# Side-chain substitutions in a minibinder against a YceI-like protein

The target was a lipid/polyisoprenoid-binding YceI-like domain-containing protein from Pseudomonadota. The site addressed was largely hydrophobic, formed by aromatic and aliphatic side chains from strands, helices and the surrounding loops.

Target sequence: MTKTLFTLGALLCLTPSLATHYQLEPEHTNARFYIDHFQTSTNHGGFYGLTGHVTYDPDHEVGSVTVIIPIKNLKSGSDAFDQHLKNSDLFDAAKYPEMRFTSTQWQWQNHQPTHITGDLTLLGQTHPVTLTVERFNCYHSPIWQTQVCGGDFSAEIDRTQWGMDFFVDKGMSKTVNIAIQAEAVKE

Starting minibinder, 68 residues: MKTEKEKRKEAARKMLKELEEDFDKQVKKIKEIAKKAPNGPAEGAVAMAFLFTLALPLKDELLSIINS

This is the structural model for those sequences.
Amino acid sequence: MTKTLFTLGALLCLTPSLATHYQLEPEHTNARFYIDHFQTSTNHGGFYGLTGHVTYDPDHEVGSVTVIIPIKNLKSGSDAFDQHLKNSDLFDAAKYPEMRFTSTQWQWQNHQPTHITGDLTLLGQTHPVTLTVERFNCYHSPIWQTQVCGGDFSAEIDRTQWGMDFFVDKGMSKTVNIAIQAEAVKE
Amino acid sequence: MKTEKEKRKEAARKMLKELEEDFDKQVKKIKEIAKKAPNGPAEGAVAMAFLFTLALPLKDELLSIINS
């Protein structure tokens, strides 16, 4: 038998480049966060206009995503806070610091993604975050004249894993619930 | 003799002081980490978004009590 294993290994290393490539569509891609207030109501904010790149090959159950989160697009429900964040010397909107989320593992069932795990780094602490796929679909967009794929995703994080423990000792929740809308246009 | 209103204002001032101290500690931590990491400003902005989302409603509530 010839050394087809080396050839297959090289081909498998290039398999993500054979997957279909997509660009996240900013008007339908956002991440909203929710923090409990005394088990009674929910504080919330969000990051909108997210961009990024997706590769997706359901036949081989392979995918990747990198999401770019522009801090200038934060919506807290307070214009004064949003303006202050944009104008601070540390977070100057003219320099547009960005966060990135890059997937490390996708889970699949019957050629459908079920969970997407990636690393989240906040305050110098890196921990995995797993997105649950609540809904996922691909369609032909009459607007883009090409395939669009996307869905709804959720996650739950413990903010104290990143050292954000203020007011936990006074009854504020450590849990941050995250709801994500994402759509991606075929390149 | 202090009324219930005056007792509430006194408690709110104490809580506001604690809130501001904790907020200042978190801001210092964010700034120190931002100095050390290439993406520190972006990490800091997200941490500040969580901090402000929790802190600002509480601060405004406490100020409302104090100024009543």

The binder engaged this site with two helices joined by a loop. Its first helix ran past target Leu123, Phe166 and Phe167, while its second reached target Phe33, Phe47, Met99 and Leu122. All structures were predicted, and every outcome was computed from them rather than measured. Each candidate was made from, and compared with, the working design, meaning the best design up to that point.

## 1. Ala37Tyr

Ala37, in the binder's loop, had no persistent contact with the target. Tyrosine was predicted to be helpful and was carried forward. Its ring lay against target Gly124, suggesting that it bridged a gap that a methyl group could not.

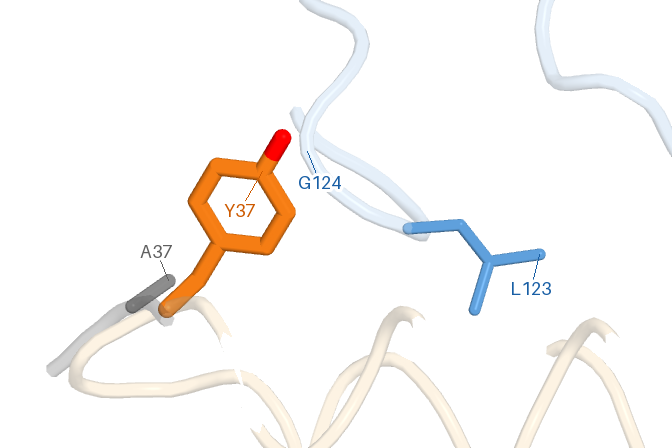
Ala37Tyr near target Leu123 and Gly124, with the old side chain gray, the new one orange and target residues blue. Throughout, dashed lines are the polar contacts of just the one model drawn; the text follows the consensus of the predictions, so the two can differ.

## 2. Glu43Gln/Ala47Glu

In the second helix, Glu43 rested against target Thr121 and Leu122 and hydrogen-bonded to the backbone of Leu123 and Gly124. Binder Ala47 met target Leu123 and Met164. Predicted affinity was far lower, and the candidate could not be placed reliably. A carboxylate among nonpolar groups at position 47 may have been costly, as may altered hydrogen bonding at 43.

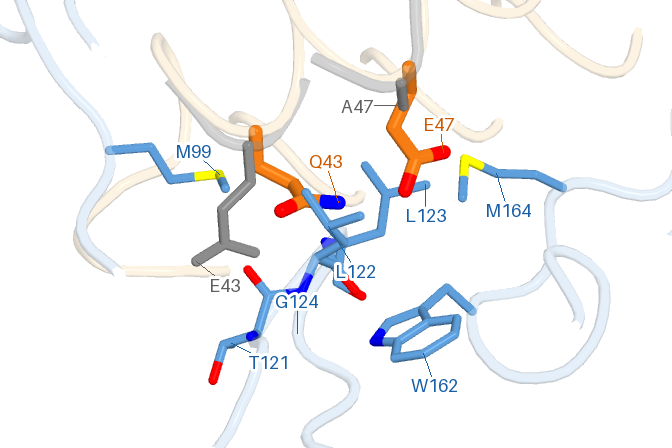
Glu43Gln/Ala47Glu laid onto the earlier design's pose, with target Thr121 to Gly124 and Met164.

## 3. Phe23Trp

Phe23, in the first helix, only grazed target Phe166. The candidate underperformed severely in silico. No dependable binding geometry emerged, and the marginal original contact did not explain so large a loss.

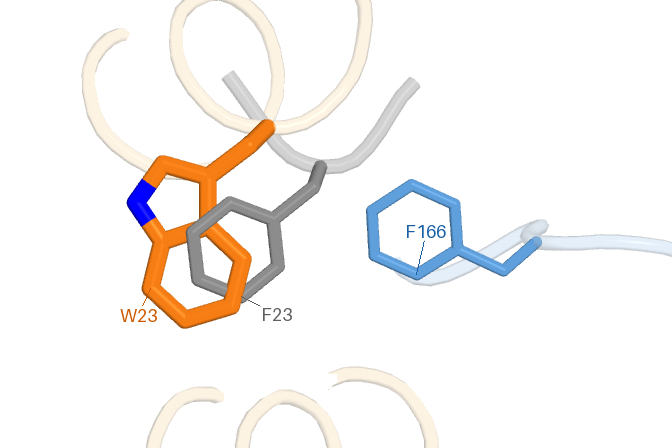
Phe23Trp beside target Phe166.

## 4. Asp22Phe

Asp22, in the first helix, touched target Phe166 and Phe167 and hydrogen-bonded to the latter's backbone, although it lay near the similarly charged Asp169. The substitution was predicted to be harmful, and the binder's placement became uncertain. Losing the polar interaction may have outweighed any relief of repulsion.

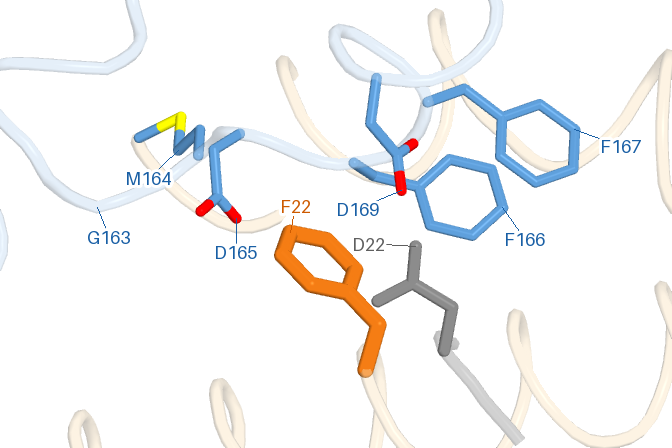
Asp22Phe with target Phe166, Phe167 and Asp169.

## 5. Glu43Gly

This substitution removed the side chain that bonded to the backbone of target Leu123 and Gly124. Predicted affinity was lower. Glycine only skimmed target Met99, Leu122 and Leu123, and hydrogen bonds from binder Asp22 and Asn39 also disappeared. The glutamate probably helped to anchor the binder, although glycine could also have loosened the helix.

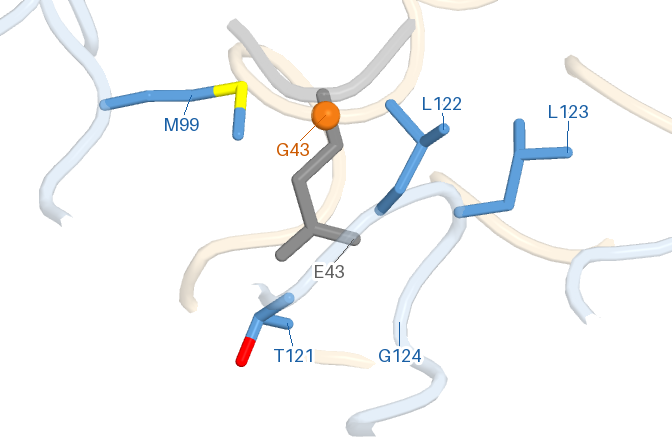
Glu43Gly with target Met99 and Thr121 to Gly124.

## 6. Ile33Arg/Val46Ile

Ile33, in the first helix, touched target Leu123, while Val46, in the second, sat among target Phe47, Met99 and Leu122. The pair outperformed the working design in silico, and both were retained.

Ile46 kept the valine's partners and added target Ile69, Ile71 and Leu74, consistent with better filling of a hydrophobic cavity. Arg33 still met target Leu123, and binder Lys29 gained a salt bridge to target Asp165. Neither substitution could be credited alone.

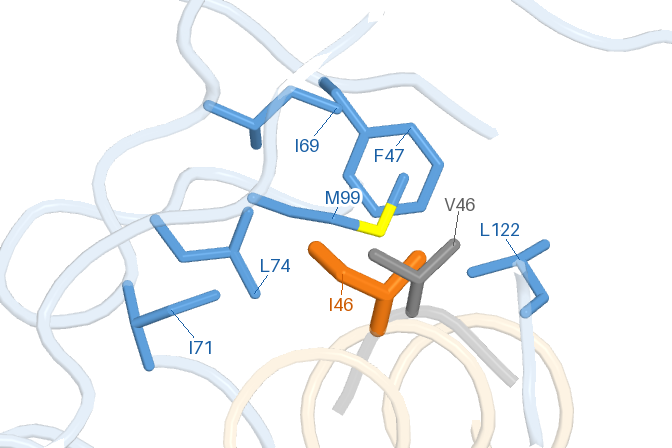
Val46Ile among target Phe47, Ile69, Ile71, Leu74, Met99 and Leu122.

## 7. Asp22Val/Lys31Asn/Gly44Ala

In the first helix, Asp22 bonded to the backbone of target Phe167, and Lys31 touched target Phe91. Gly44, in the second, lightly contacted target Phe91 and Leu123. Together the substitutions were predicted to be very harmful, leaving no trustworthy model of the complex. A lost hydrogen bond at position 22 or crowding at 44 could have contributed.

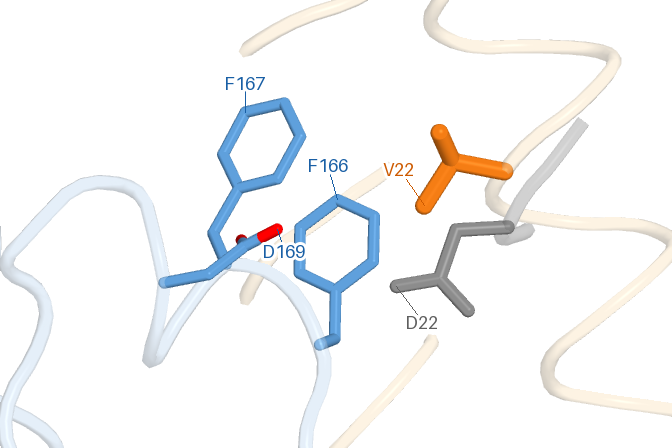
Asp22Val near target Phe166, Phe167 and Asp169.

## 8. Leu56Trp

Leu56, in the second helix, made glancing contact with target Ser78 and Ala80. The candidate underperformed in silico. Tryptophan found no consistent partner, and contacts elsewhere were both gained and lost, so its bulk apparently added little useful packing.

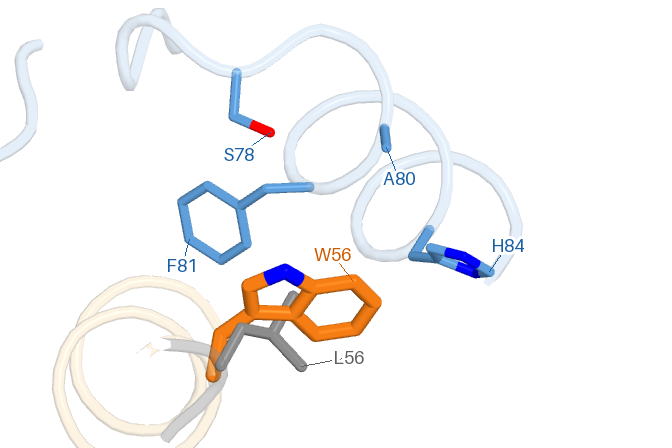
Leu56Trp with target Ser78, Ala80, Phe81 and His84.

## 9. Glu43Ser/Leu56Trp

Glu43 held the backbone of target Leu123 and Gly124, whereas Leu56 only brushed target Ser78 and Ala80. The combination had lower predicted affinity than the working design. Ser43 bonded instead to the backbone of target Thr121, and Trp56 reached target Phe81 and His84, but binder Lys29 lost its salt bridge. Because Leu56Trp was unfavorable alone, the decline could not be assigned to serine.

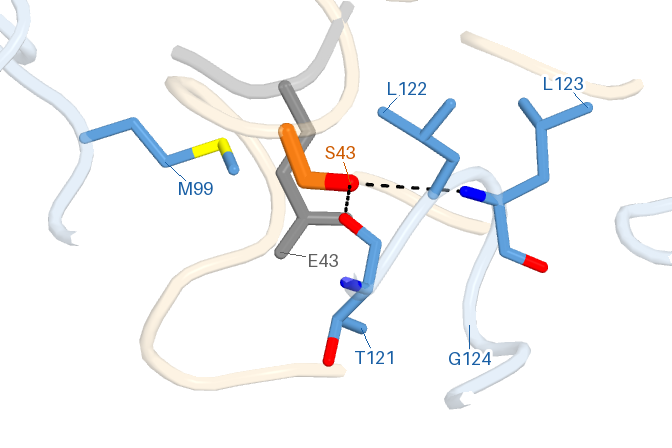
Glu43Ser beside target Met99 and Thr121 to Gly124.

## 10. Lys29Gln/Glu43Phe/Leu58Ile

Lys29, in the first helix, paired with target Asp165 and bonded to the backbone of Gly163. In the second, Glu43 bonded to target Leu123 and Gly124, and Leu58 touched target Phe167. Predicted affinity fell sharply, and the bound arrangement was unresolved. Removing a salt bridge and the glutamate's hydrogen bonds together offered a plausible explanation.

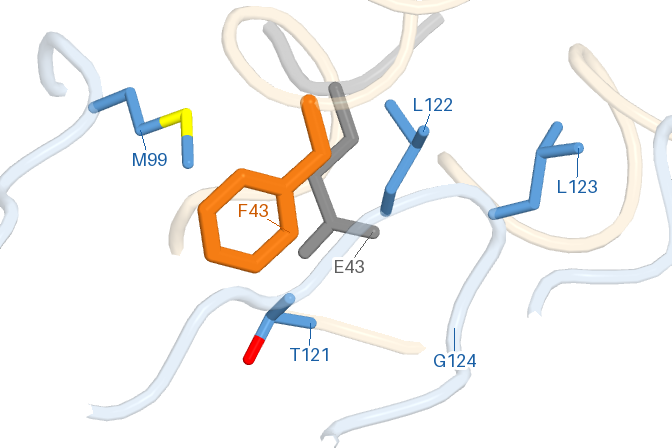
Glu43Phe near target Met99 and Thr121 to Gly124.

## 11. Pro38Met/Met48Val

Pro38, in the loop, grazed target Tyr96, and Met48, in the second helix, lay against target Phe81 and Phe91. This candidate underperformed by a wide margin in silico and had no reliable placement. Valine may have been too short to span the two rings, while replacing proline may have made the loop more flexible.

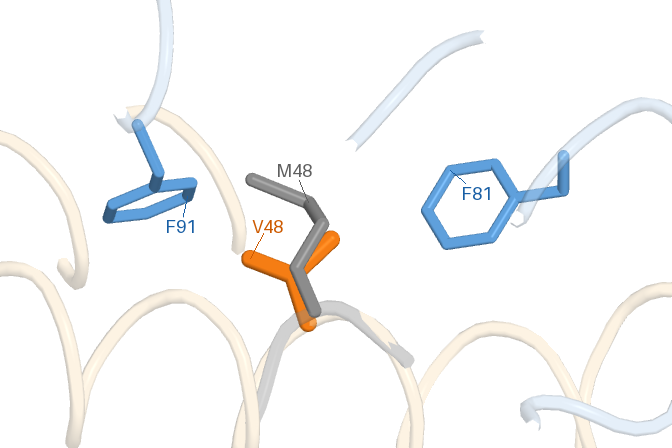
Met48Val with target Phe81 and Phe91.

## 12. Phe23Trp

This substitution recurred in a working design now carrying Arg33 and Ile46, where Phe23 still only brushed target Phe166. It was predicted to be harmful. This time the complex could be modelled, but tryptophan's contact with Phe166 remained marginal. Lost contacts elsewhere, including binder Ile46 with target Ile69, hinted at an indirect effect.

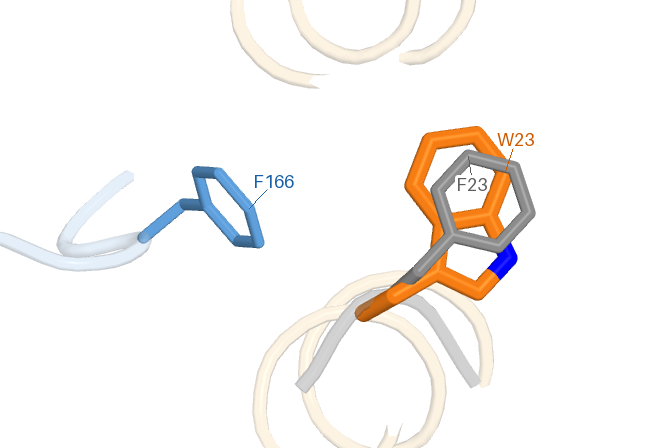
Phe23Trp next to target Phe166.

## 13. Phe52Met

Phe52, in the second helix, rested against target Phe81. Methionine lowered predicted affinity. It still touched Phe81, but binder Ile46 lost target Ile69 and Leu74 as other contacts formed. A flexible thioether may have been a poorer partner for the target's ring than another aromatic group.

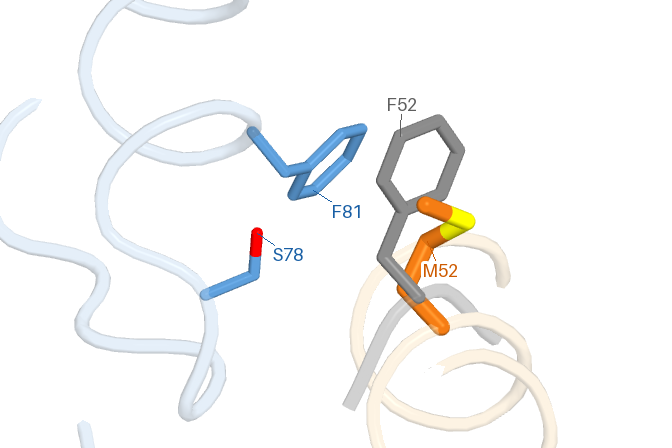
Phe52Met with target Ser78 and Phe81.

## 14. Arg33Thr/Ala34Phe/Ala47Tyr

Binder Arg33 and Ala47 touched target Leu123 from separate helices, and Ala34, in the first, met target Phe91. The set was predicted to be strongly harmful, with no credible bound structure. Aromatic rings probably did not fit where the alanines had, although the effects were not separated.

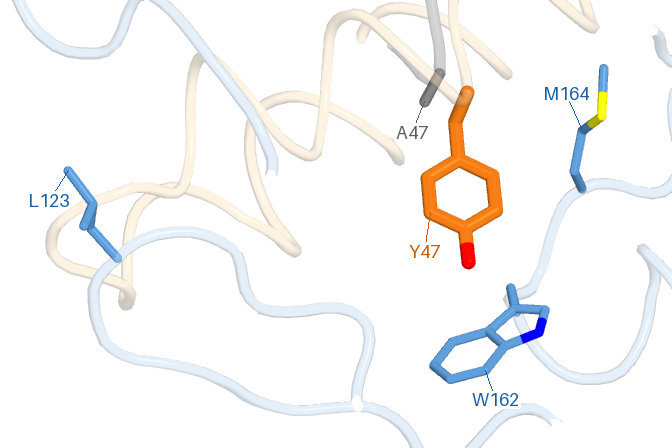
Ala47Tyr among target Leu123, Trp162 and Met164.

## 15. Phe52Met/Ala55Tyr

Along the second helix, Phe52 contacted target Phe81 and Ala55 contacted target Phe166. Predicted affinity was higher, and both substitutions entered the working design.

Each new side chain kept its predecessor's partner, while binder Phe23 closed on target Phe166 and binder Ala45 reached target Leu85. Since Phe52Met alone had been unfavorable in the same background, the gain pointed to Tyr55, whose ring probably offered Phe166 a broader surface.

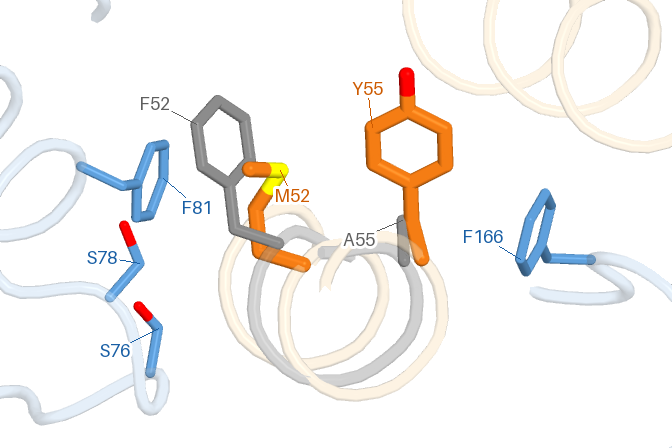
Phe52Met/Ala55Tyr with target Ser76, Ser78, Phe81 and Phe166.

## 16. Phe23Trp/Phe50Ile/Leu58Met

Phe23 now lay against target Phe166. In the second helix, Phe50 touched target Phe33, Phe47 and Met164, and Leu58 touched target Phe167. The candidate outperformed the working design in silico and replaced it.

Trp23 and Ile50 preserved those contacts, and Met58 extended to target Met172, which binder Leu54 relinquished. Binder Gln26 gained hydrogen bonds to the backbone of target Gly163 and Asp165, although binder Glu18 lost its salt bridge to target Lys170. A closer fit along this target loop may explain the gain. No single substitution was isolated, and the earlier results with Trp23 suggested that its effect depended on its neighbors.

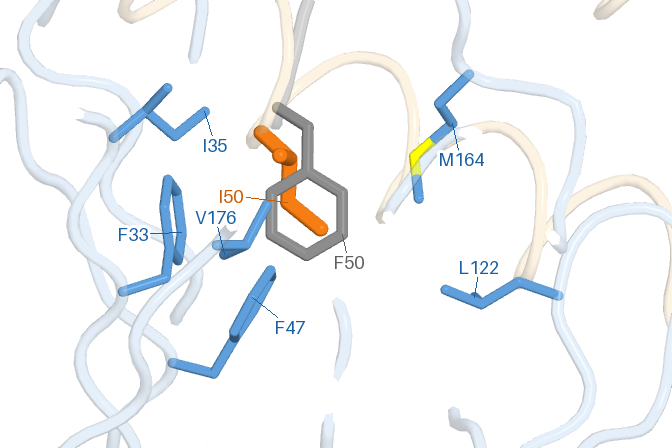
Phe50Ile among target Phe33, Ile35, Phe47, Leu122, Met164 and Val176.

## 17. Tyr37Gly/Thr53Ala

Tyr37 covered target Leu123 and Gly124, while Thr53, in the second helix, touched target Phe33, His44 and Ser76. Much lower predicted affinity followed. Gly37 had no lasting contact, and Ala53 retained only target Phe33. Lost packing at two separate patches was the likely cause, in keeping with the earlier benefit of Tyr37.

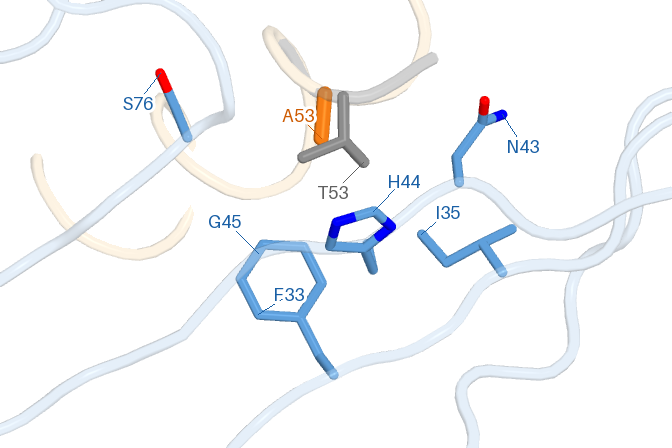
Thr53Ala with target Phe33, His44, Ser76 and their neighbors.

## 18. Pro41Phe/Leu56Ser

Pro41, at the start of the second helix, sat against target Phe91 and Tyr96, and Leu56 skimmed target Ser78. The pair was predicted to be very harmful. Phe41 kept only target Phe91, binder Ala42 also lost target Tyr96, and Ser56 made faint contact with target Gly77 and Ser78. Proline may have suited both the helix start and its aromatic surroundings, but a contribution from serine could not be excluded.

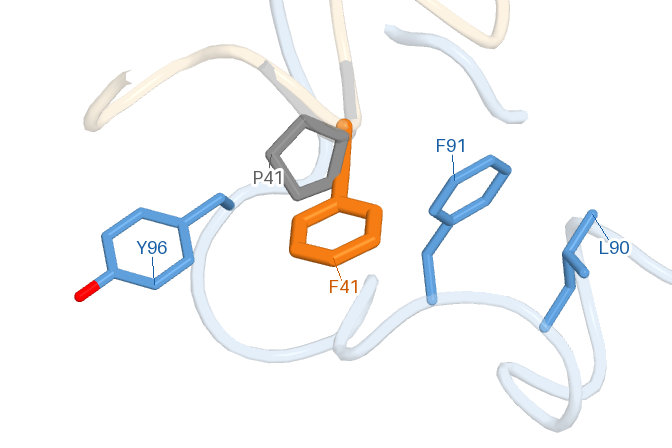
Pro41Phe beside target Leu90, Phe91 and Tyr96.

## The final design and the target's preferences

Candidate 16 was the best overall, carrying Phe23Trp/Ile33Arg/Ala37Tyr/Val46Ile/Phe50Ile/Phe52Met/Ala55Tyr/Leu58Met. It far outperformed the starting design in silico, and its interface was predicted with confidence.

Final sequence: MKTEKEKRKEAARKMLKELEEDWDKQVKKIKERAKKYPNGPAEGAIAMAILMTLYLPMKDELLSIINS

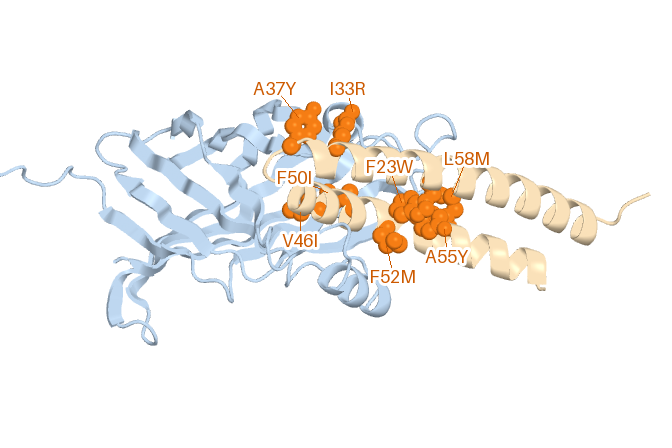
The final complex, with the target pale blue, the binder pale orange and side chains that differ from the start as orange spheres.

The predictions favored a closely fitted hydrophobic face on the binder's second helix. In the best design, isoleucines at 46 and 50 met the target's nonpolar strand residues, Met48 spanned target Phe81 and Phe91, and Met58 reached target Phe167 and Met172. Compact residues remained at binder positions 41, 47 and 53. The clearest individual gains came from tyrosine at 37, against target Gly124, and at 55, against target Phe166. Met52 and Trp23 were favored only in combinations, having underperformed alone.

Polar anchors complemented this packing. The models favored glutamate at binder position 43 for the backbone of target Leu123 and Gly124, and retained Asp22, Gln26 and Lys29 along the target loop from Gly163 to Phe167. They argued against removing these anchors or placing tryptophan at peripheral position 56. On the less direct evidence of combined substitutions, they also disfavored charge or bulk at 47, bulk at 34 and 41, and shorter side chains at 37, 48 and 53.